User: The target is a bacterial stress-response A/B barrel domain-containing protein: MLETGPVGKVRNACKRCKIGLEMLVHIVCWKYTPETTPAQREEHIARLRVLPNIIPNIVSFEVGADVLHLERSFDTGLVVKYPDRADLDLYTDHPEHQKVAALGKEIADKVVSVDFFV

The starting antibody Fv, with heavy (HC) and light (LC) chains each numbered sequentially, is: VH: QVQLQQSGPRLVRPSQTLSLTCAISGDSVSSSSTLWSWIRQSPSRGLEWLGRTYYGYPWKNDYAVSVKSRITVNPDTSRNQFTLQLNSVTPEDTALYYCARGSEITDTFSYVRLDYWGQGTLVTVSS VL: QSALTQPASVSGSPGQSITISCTGTSSDKVDFDYVNWYQQHPDKAPKVLLYEVSKRPSGVSSRFSGSKSGNTASLTISGLQAEDQADYHCSSRLRKHQHVFGGGTKLTVL

A model of the two together, with the target as the first chain:
């Protein structure tokens, strides 16, 4: 439980408790080509969902299809959390990830990403 | 640094297979984010992209619709080269043939710039 | 198969500016954010002049600039010089994994 006494005492305690638990967040979005079929989109998402069963040291892994369909929207989004940069690099360089990444590149017009600590 | 050297016969008979080779130095045919292409040029059609090969886990090919039924582009990793085979040629296949390296623009294998070109090989198809 | 149309020829005098157009005939299938330009001197292979509409590779003069509007990409050459006399080709993606060139434009420097 966090408190903000006069105190900032609780604020300091919460900061110290959380410093050693920083995680790296990896976000990727795909915009598929007009020629990409619904079946290809589903296969891409399904292949992504298998990766956390194969690749170690993944804290959380979420992937899904966009539901808003705005002009600025991409089509598929991925959010992954790792304990640190080394585990992101392990995931990035993993042969099974590279196969799925190549599938995504094959059926997408655009791919964007951002990586940040929390 | 990157250089592409072409070789192959300059005269091919109608109905035969046109075969050309592009040797690569200063890069690897299996490099990630590169695509290896064949283009031809004639007075009547200008530059015409024919096809490409690239390593996308596994090796992949894209071929122009106009030649898709007759073309094969293959990598040769042991010799660091790639080849063009165009079957069942006619005099309309007479052209100056180029190989080229494509670099990805958008990291999607779809948008490339052709940043290094071979010297060109004039191939005549006639009886 | 050419979804990109260029004028067959253009001409200009030294010091002038000229513009070469590259127009899509089927805009739904050509992405004009990724038009490339190639310069080709006689008996030489083409070389990349601009990519992604307006980006210049290292070593390409700032006299070469690119733009787009709607279905048309444009190459502009300012301060025209004799060595600019060459063929100019545009290219882009047409549809799923299909690359296309325009018909080419012969620039004559008078």
């Amino acid at each position: 439980m966090l408190e903000t006494g006069p105190v900032g005492k609780v604020r300091n305690a919460c900061k110290r408790c959380k410093i050693g638990l920083e995680m790296l967040v990896h976000i990727v979005c795909w915009k598929y080509t007009p020629e990409t079929t619904p079946a290809q989109r589903e296969e891409h998402i399904a292949r992504l969902r298998v990766l956390p069963n194969i690749i170690p040291n993944i804290v959380s892994f979420e992937v899904g299809a966009d539901v808003l369909h705005l002009e600025r929207s991409f089509d598929t989004g991925l959010v992954v959390k790792y304990p640190d940069r080394a585990d992101l690099d392990l995931y990035t360089d993993h042969p099974e990830h590279q196969k799925v990444a190549a599938l995504g590149k094959e059926i997408a017009d655009k791919v964007v990403s951002v990586d940040f600590f929390v | 640094q990157v250089q592409l050297q072409q070789s192959g016969p300059r005269l091919v008979r109608p109905s035969q297979t046109l075969s050309l080779t592009c040797a690569i130095s200063g890069d690897s045919v299996s490099s990630s984010s590169t695509l290896w292409s064949w283009i031809r040029q004639s007075p009547s059609r200008g530059l015409e992209w024919l096809g490409r090969t690239y390593y996308g886990y596994p090796w992949k090919n894209d071929y122009a619709v106009s030649v898709k039924s007759r073309i094969t582009v293959n990598p040769d990793t042991s010799r660091n080269q790639f080849t063009l085979q165009l079957n069942s040629v006619t005099p309309e296949d007479t052209a100056l043939y180029y190989c080229a390296r494509g670099s990805e623009i958008t990291d999607t294998f779809s948008y490339v710039r052709l940043d290094y070109w071979g010297q060109g090989t004039l191939v005549t198809v006639s009886s | 198969q050419s979804a990109l149309t260029q004028p067959a020829s253009v001409s200009g005098s030294p010091g002038q500016s000229i513009t070469i157009s590259c127009t899509g005939t089927s805009s739904d299938k050509v992405d004009f954010d990724y038009v490339n330009w190639y310069q080709q001197h006689p008996d030489k292979a083409p070389k990349v002049l601009l990519y992604e509409v307006s980006k210049r590779p290292s070593g390409v003069s700032s006299r070469f600039s690119g733009s787009k509007s709607g279905n048309t990409a444009s190459l502009t050459i300012s301060g025209l010089q004799a060595e600019d006399q060459a063929d100019y080709h545009c290219s882009s993606r047409l549809r799923k994994h299909q690359h296309v060139f325009g018909g080419g434009t012969k620039l004559t420097v008078l």

Reply: All structures and binding effects here, however plausible, are computed rather than measured.

User: HC Gly56, in CDR-H2, grazes target Ala102. Is HC Gly56→Lys a gain-of-affinity swap?

Reply: No, predicted affinity falls sharply. The mutant has no reliable pose, perhaps because a long side chain cannot fit so close to the target helix. The start remains the running best.

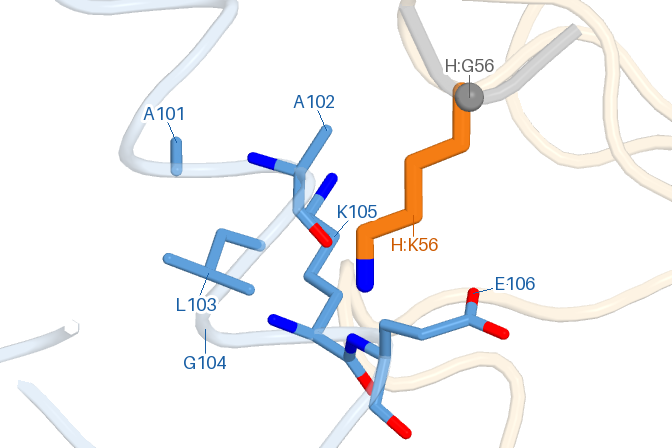
HC Gly56→Lys overlaid on the earlier pose near target Ala102 and Lys105, with the old side chain gray, the new one orange and target residues blue. Only one of the repeated predictions is pictured each time, with dashes for its possible hydrogen bonds; the text counts only contacts that most of the models share.

User: HC Tyr57 hydrogen-bonds to target Gln98 and rests against Gln98, Lys99 and Ala102, while LC Tyr34 in CDR-L1 brushes target Lys110. HC Tyr57→Pro with LC Tyr34→Phe would impair recognition. True?

Reply: True, predicted recognition is severely impaired, and no dependable pose emerges. Proline probably strips ring contacts from the helix and distorts CDR-H2, though the two swaps cannot be separated.

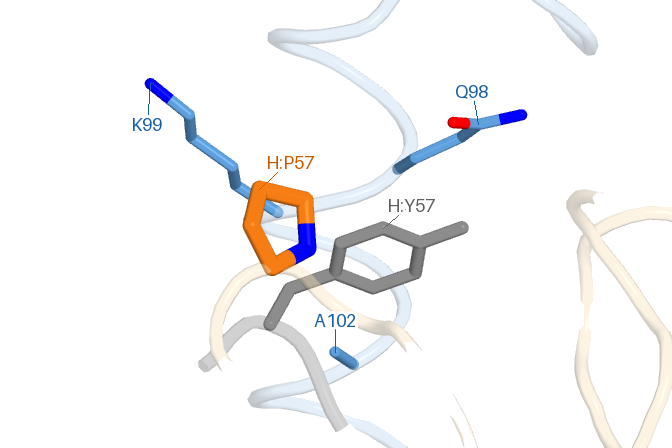
HC Tyr57→Pro beside target Gln98, Lys99 and Ala102.

User: HC Tyr111, in CDR-H3, only just reaches target Asp109. Describe how the HC Tyr111→His mutant binds compared with the running best.

Reply: It is predicted to bind more tightly and becomes the running best. The histidine makes no stable target contact, and LC His97 loses a hydrogen bond to target Glu106, so the contacts do not explain the gain.

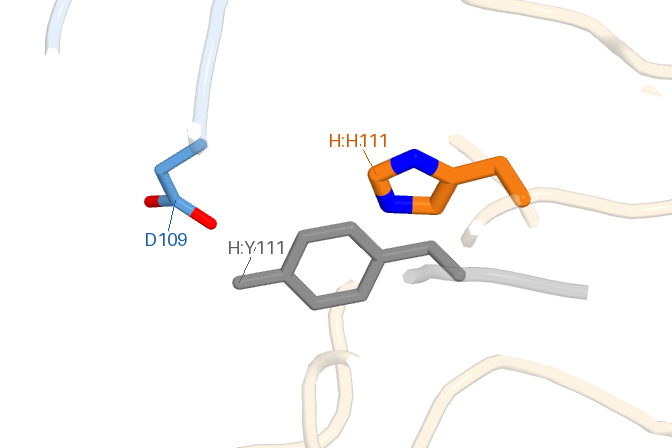
HC Tyr111→His near target Asp109.

User: HC Lys60, in CDR-H2, lies against target Glu106. Would the HC Lys60→Ser mutant bind better or worse than the running best?

Reply: Far worse, by prediction, with no trustworthy pose. Serine is short and neutral, so it probably gives up both reach and charge attraction toward this acidic helix residue.

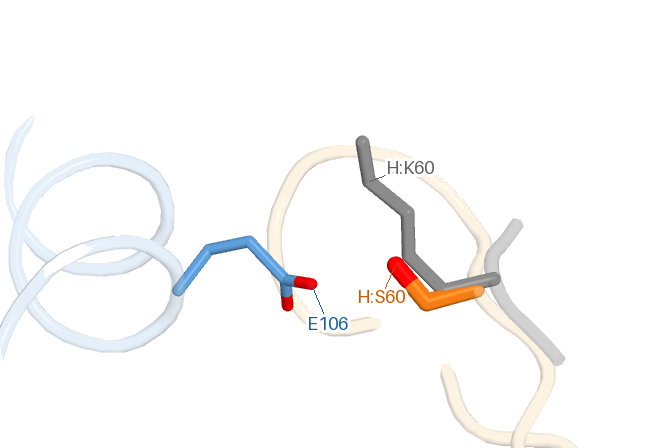
HC Lys60→Ser overlaid on the earlier pose beside target Glu106.

User: HC Asp107 in CDR-H3 leans on target Lys105, while LC His99 in CDR-L3 has no lasting target contact. How would you characterise the impact of HC Asp107→Asn with LC His99→Phe on the bound state?

Reply: The modelled bound state is stabilised, and both swaps carry forward. HC Asn107 keeps the contact with target Lys105 and adds a hydrogen bond to it, while HC Lys60 stops packing against target Glu106. The neutral amide may suit this spot, but the LC swap could also contribute indirectly.

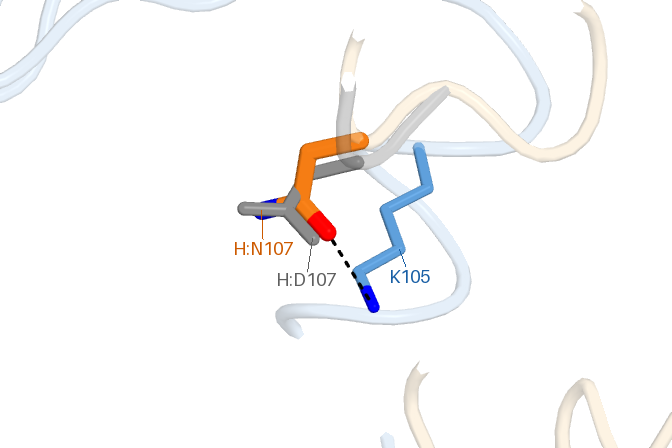
HC Asp107→Asn beside target Lys105.

User: HC Thr108, in CDR-H3, sits against target Ala108 and Lys110. Is HC Thr108→Ile a gain-of-affinity swap?

Reply: No, it greatly reduces predicted affinity and leaves no credible pose. Isoleucine keeps threonine's branching but is larger and lacks the hydroxyl, suggesting that size or polarity matters where the target's loop meets its strand.

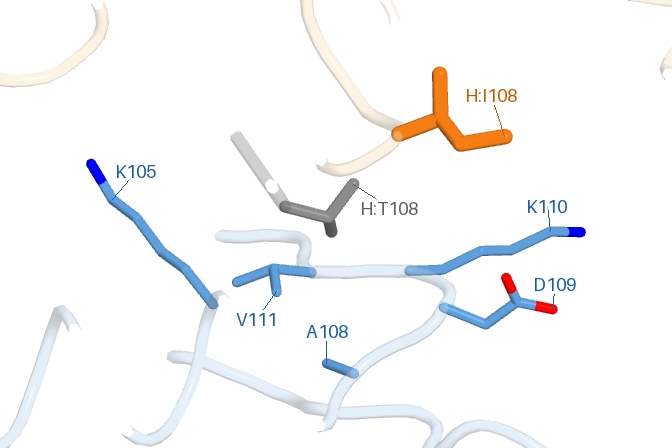
HC Thr108→Ile overlaid on the earlier pose near target Ala108, Asp109 and Lys110.

User: HC Glu104, in CDR-H3, forms a salt bridge with target Lys105. HC Glu104→Tyr would impair recognition. True?

Reply: True, computed recognition suffers badly. Tyrosine scarcely reaches target Lys105, and the pose shifts. HC Asn107 and Phe109 gain backbone hydrogen bonds to target Val111 and Asp109 respectively, and HC Phe109 trades contact with target Ala102 for Gly104. HC Asn107 also loses its packing against target Lys105, as does HC Thr108 against target Lys110. The charge pair probably helps hold the loop in register.

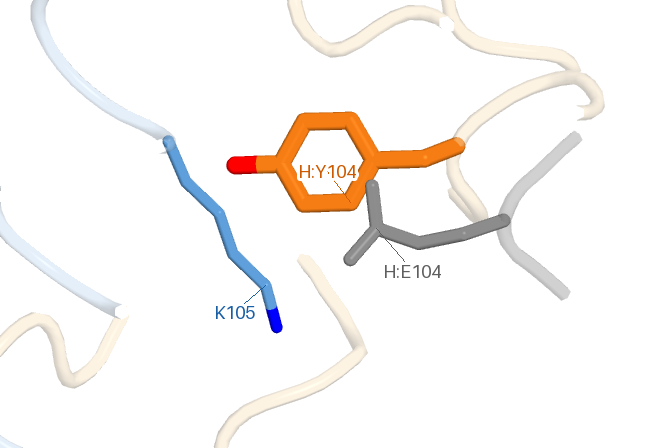
HC Glu104→Tyr beside target Lys105.

User: HC Gly56 still skims target Ala102. Describe how the HC Gly56→Gln mutant binds compared with the running best.

Reply: It is expected to bind much more weakly, and its pose is uncertain. Neutral glutamine fares like lysine, which points to limited room or a need for glycine's backbone flexibility rather than to charge.

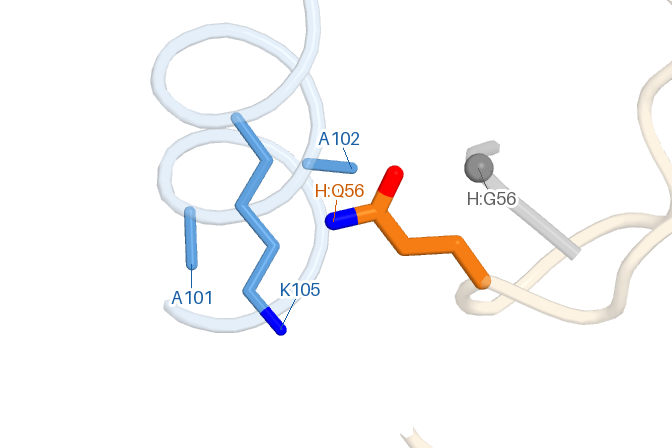
HC Gly56→Gln near target Ala101, Ala102 and Lys105.

User: HC Tyr57 covers target Gln98, Lys99 and Ala102, hydrogen-bonding to the first. LC Lys96, in CDR-L3, touches target Thr33 and Glu106 and hydrogen-bonds to the target backbone at Lys105, Glu106 and Ala108. Would HC Tyr57→Ser with LC Lys96→Gln bind better or worse?

Reply: Much worse than the running best, according to the prediction, with no settled pose. Serine cannot cover the helix as a ring does, and glutamine lacks the positive charge that suits carbonyls at a helix end. Either loss could be responsible.

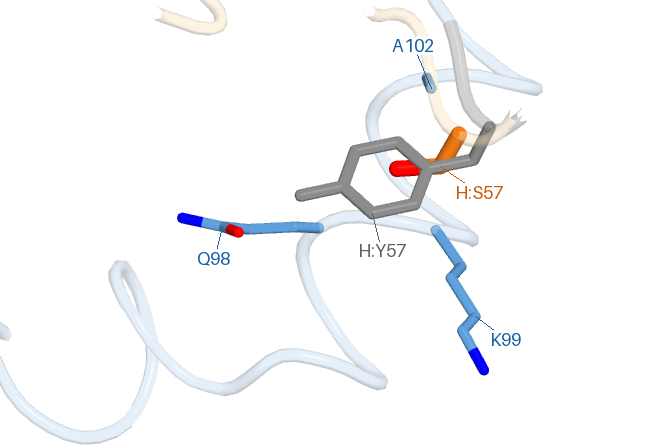
HC Tyr57→Ser overlaid on the earlier pose beside target Gln98, Lys99 and Ala102.

User: HC Thr108 contacts target Ala108 and Lys110. How would you characterise the impact of HC Thr108→Leu on the bound state?

Reply: The modelled bound state is strongly destabilised, with no convincing pose. Two differently branched hydrophobic residues both lose, so threonine's small size or hydroxyl is probably what counts.

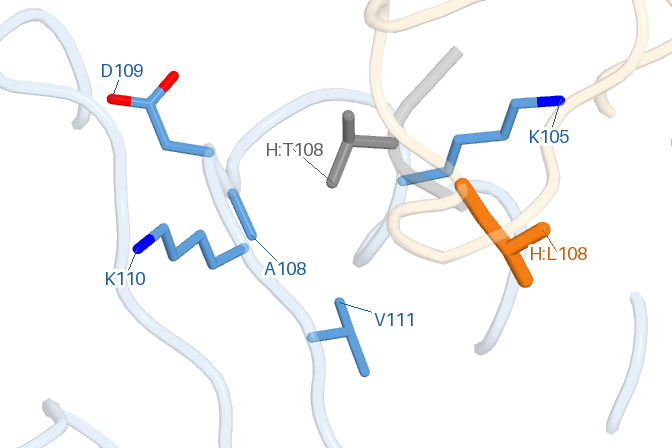
HC Thr108→Leu near target Ala108, Asp109 and Lys110.

User: HC Tyr54 in CDR-H2 hydrogen-bonds to target Glu106, and HC Phe109 in CDR-H3 lies across target Ala102, Lys105 and Glu106. Does HC Tyr54→Lys with HC Phe109→Lys gain affinity?

Reply: No, predicted affinity drops steeply, and the binder cannot be placed reliably. Removing two rings from the helix face and adding positive charge near target Lys105 could both hurt, but neither swap is isolated.

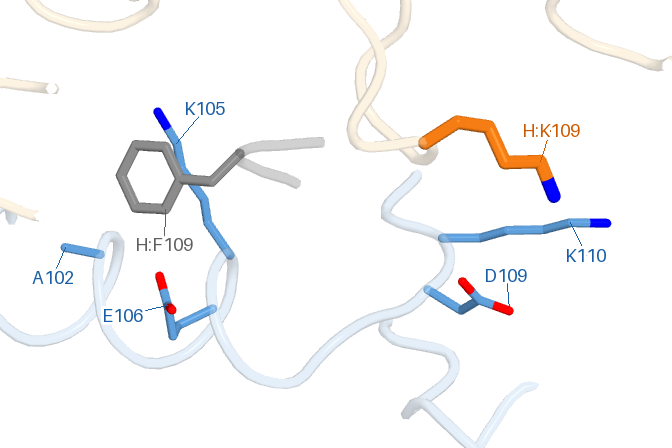
HC Phe109→Lys overlaid on the earlier pose near target Ala102, Lys105 and Glu106.

User: HC Thr106, in CDR-H3, makes glancing contact with target Val111. HC Thr106→Leu would impair recognition. True?

Reply: Not true; predicted recognition improves, and this becomes the running best. Leucine rests on target Lys110, and its backbone hydrogen-bonds to that of target Val111. HC Tyr54 and Thr108 gain packing against target Glu106 and Asp109 respectively, and HC Phe109 gains a backbone hydrogen bond with target Lys105. HC Asn107 loses its packing against target Lys105, and LC Lys96 loses its bond to that residue and its packing against target Glu106. The benefit may come from how the loop settles along the strand, more than from leucine itself.

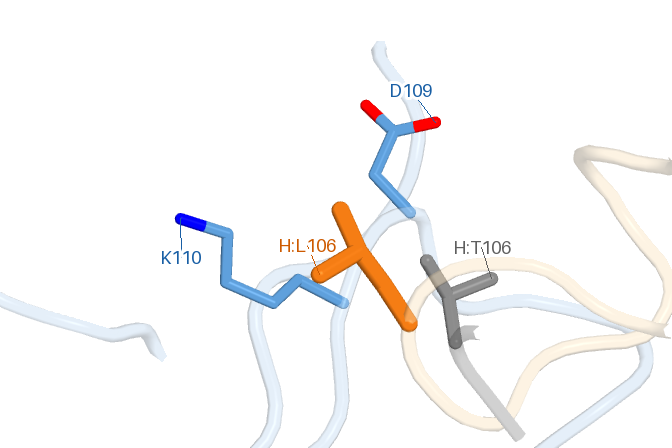
HC Thr106→Leu beside target Asp109 and Lys110.

User: HC Leu106 now engages target Lys110 and Val111, and HC Ser110 hydrogen-bonds to the backbone of target Ala108. Describe how the mutant with HC Leu106→Asp and HC Ser110→Phe binds compared with the running best.

Reply: Its computed binding is far weaker. HC Asp106 has no stable target contact, while HC Phe110 presses on target Lys105 and Glu106 without serine's hydrogen bond. HC Thr108 loses its packing against target Ala108 and Lys110, and LC Arg93 loses its salt bridge to target Glu35. The bulky ring or the new charge may unseat CDR-H3.

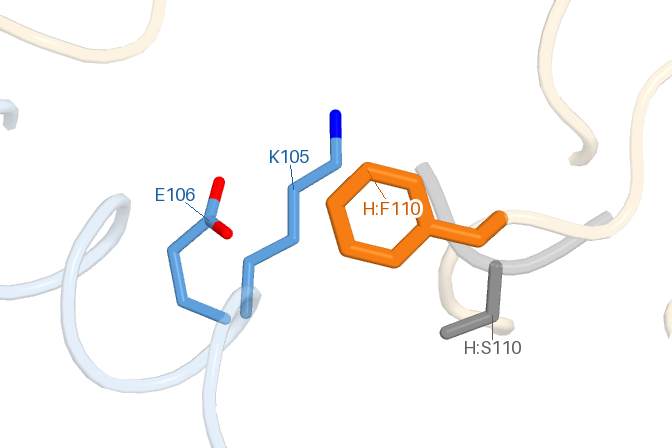
HC Ser110→Phe near target Lys105 and Glu106, with the earlier binder overlaid on the new pose.

User: LC Arg93, in CDR-L3, makes that salt bridge with target Glu35. Would the LC Arg93→Leu mutant bind better or worse than the running best?

Reply: Worse, by prediction. Leucine finds no steady partner. LC Lys96 gains packing against target Glu35 but loses its backbone hydrogen bond to it, and target Glu106 loses a salt bridge with HC Lys60 and a hydrogen bond from LC His97. Arginine probably tethers CDR-L3 to the target's acidic loop.

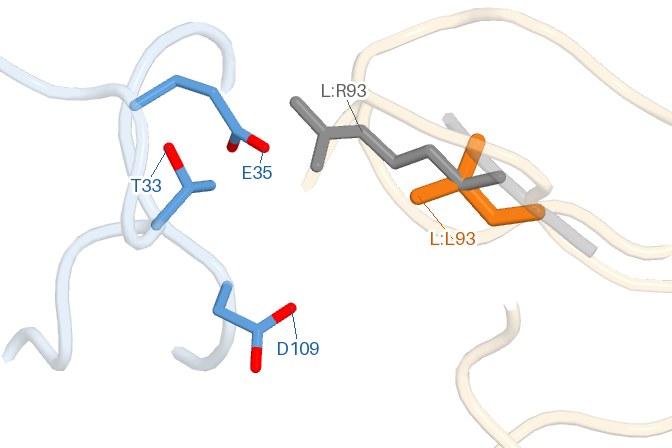
LC Arg93→Leu near target Thr33, Glu35 and Asp109.

User: HC Tyr57 still hydrogen-bonds to target Gln98 and covers Gln98, Lys99 and Ala102. HC Phe109 spans target Ala102, Lys105 and Glu106, with a backbone bond to Lys105. How would you characterise the impact of HC Tyr57→His with HC Phe109→Tyr on the bound state?

Reply: The modelled bound state is stabilised, and both swaps join the running best. HC His57 keeps the packing without the hydrogen bond, and HC Tyr109 keeps all of phenylalanine's contacts. Retaining rings probably preserves the fit against the helix, but the contacts do not explain the gain or show which swap supplies it.

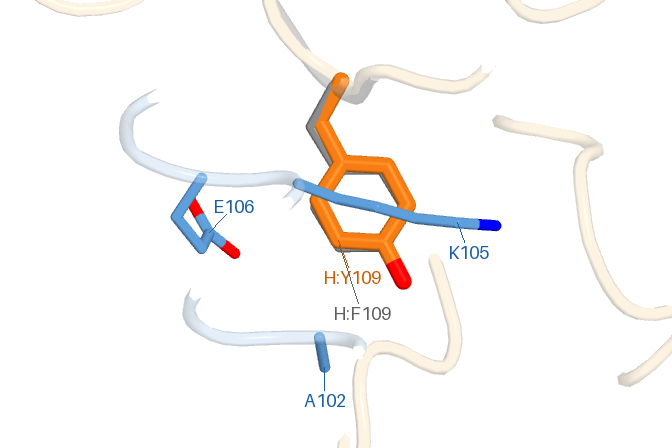
HC Phe109→Tyr beside target Ala102, Lys105 and Glu106.

User: HC Leu106 rests on target Lys110 and pairs backbones with target Val111. Is the reversion HC Leu106→Thr a gain-of-affinity swap?

Reply: Yes, predicted affinity improves, and the swap is kept. Threonine retains both contacts, and it and HC Thr108 each gain a hydrogen bond to the backbone of target Asp109. Since the opposite swap also helps earlier, the preference seems to depend on context: with the loop now seated along the strand, the hydroxyl may be able to reach a partner.

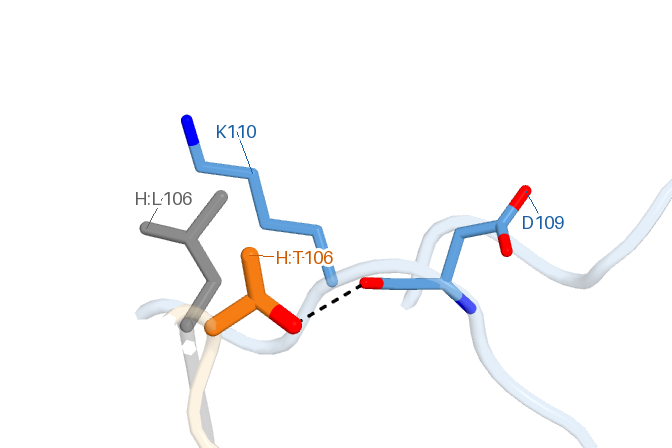
HC Leu106→Thr beside target Asp109 and Lys110.

User: Which design is best overall?

Reply: That last mutant, which has a confidently modelled interface and is predicted to bind far better than the start. It carries HC Tyr57→His, Asp107→Asn, Phe109→Tyr and Tyr111→His, plus LC His99→Phe.

Its sequence is: VH: QVQLQQSGPRLVRPSQTLSLTCAISGDSVSSSSTLWSWIRQSPSRGLEWLGRTYYGHPWKNDYAVSVKSRITVNPDTSRNQFTLQLNSVTPEDTALYYCARGSEITNTYSHVRLDYWGQGTLVTVSS VL: QSALTQPASVSGSPGQSITISCTGTSSDKVDFDYVNWYQQHPDKAPKVLLYEVSKRPSGVSSRFSGSKSGNTASLTISGLQAEDQADYHCSSRLRKHQFVFGGGTKLTVL

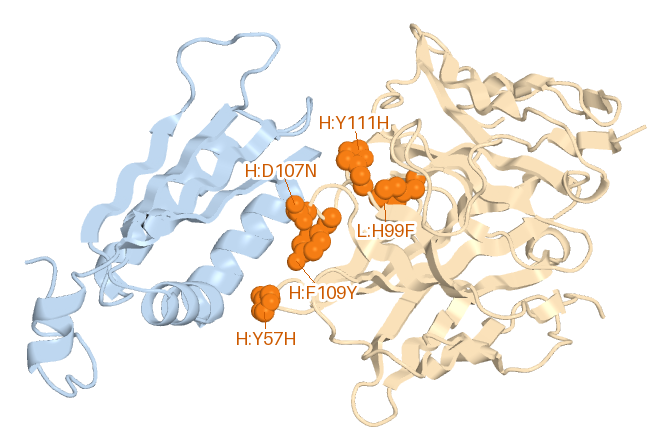
The whole final complex, with the target pale blue, the binder pale orange and side chains that differ from the start as orange spheres.

User: What does this target want from a binder?

Reply: Along the target helix from Gln98 to Glu106, the predictions favor rings at HC positions 54, 57 and 109, though those are only varied in paired swaps, and glycine at HC position 56. They also favor complementary charges: HC Glu104 for target Lys105, LC Arg93 for target Glu35, and HC Lys60 near target Glu106, although that last contact comes and goes.

From target Ala108 to Val111, they favor a CDR-H3 whose compact polar residues hydrogen-bond to the target backbone, as HC Thr106, Asn107, Thr108 and Ser110 do in the final model. HC His111 there also bonds to target Asp109, and HC position 106 can take leucine, depending on context.

The predictions argue against long side chains at HC position 56, larger hydrophobic ones at HC position 108, removing the rings that face the helix, and replacing the charged partners with neutral residues.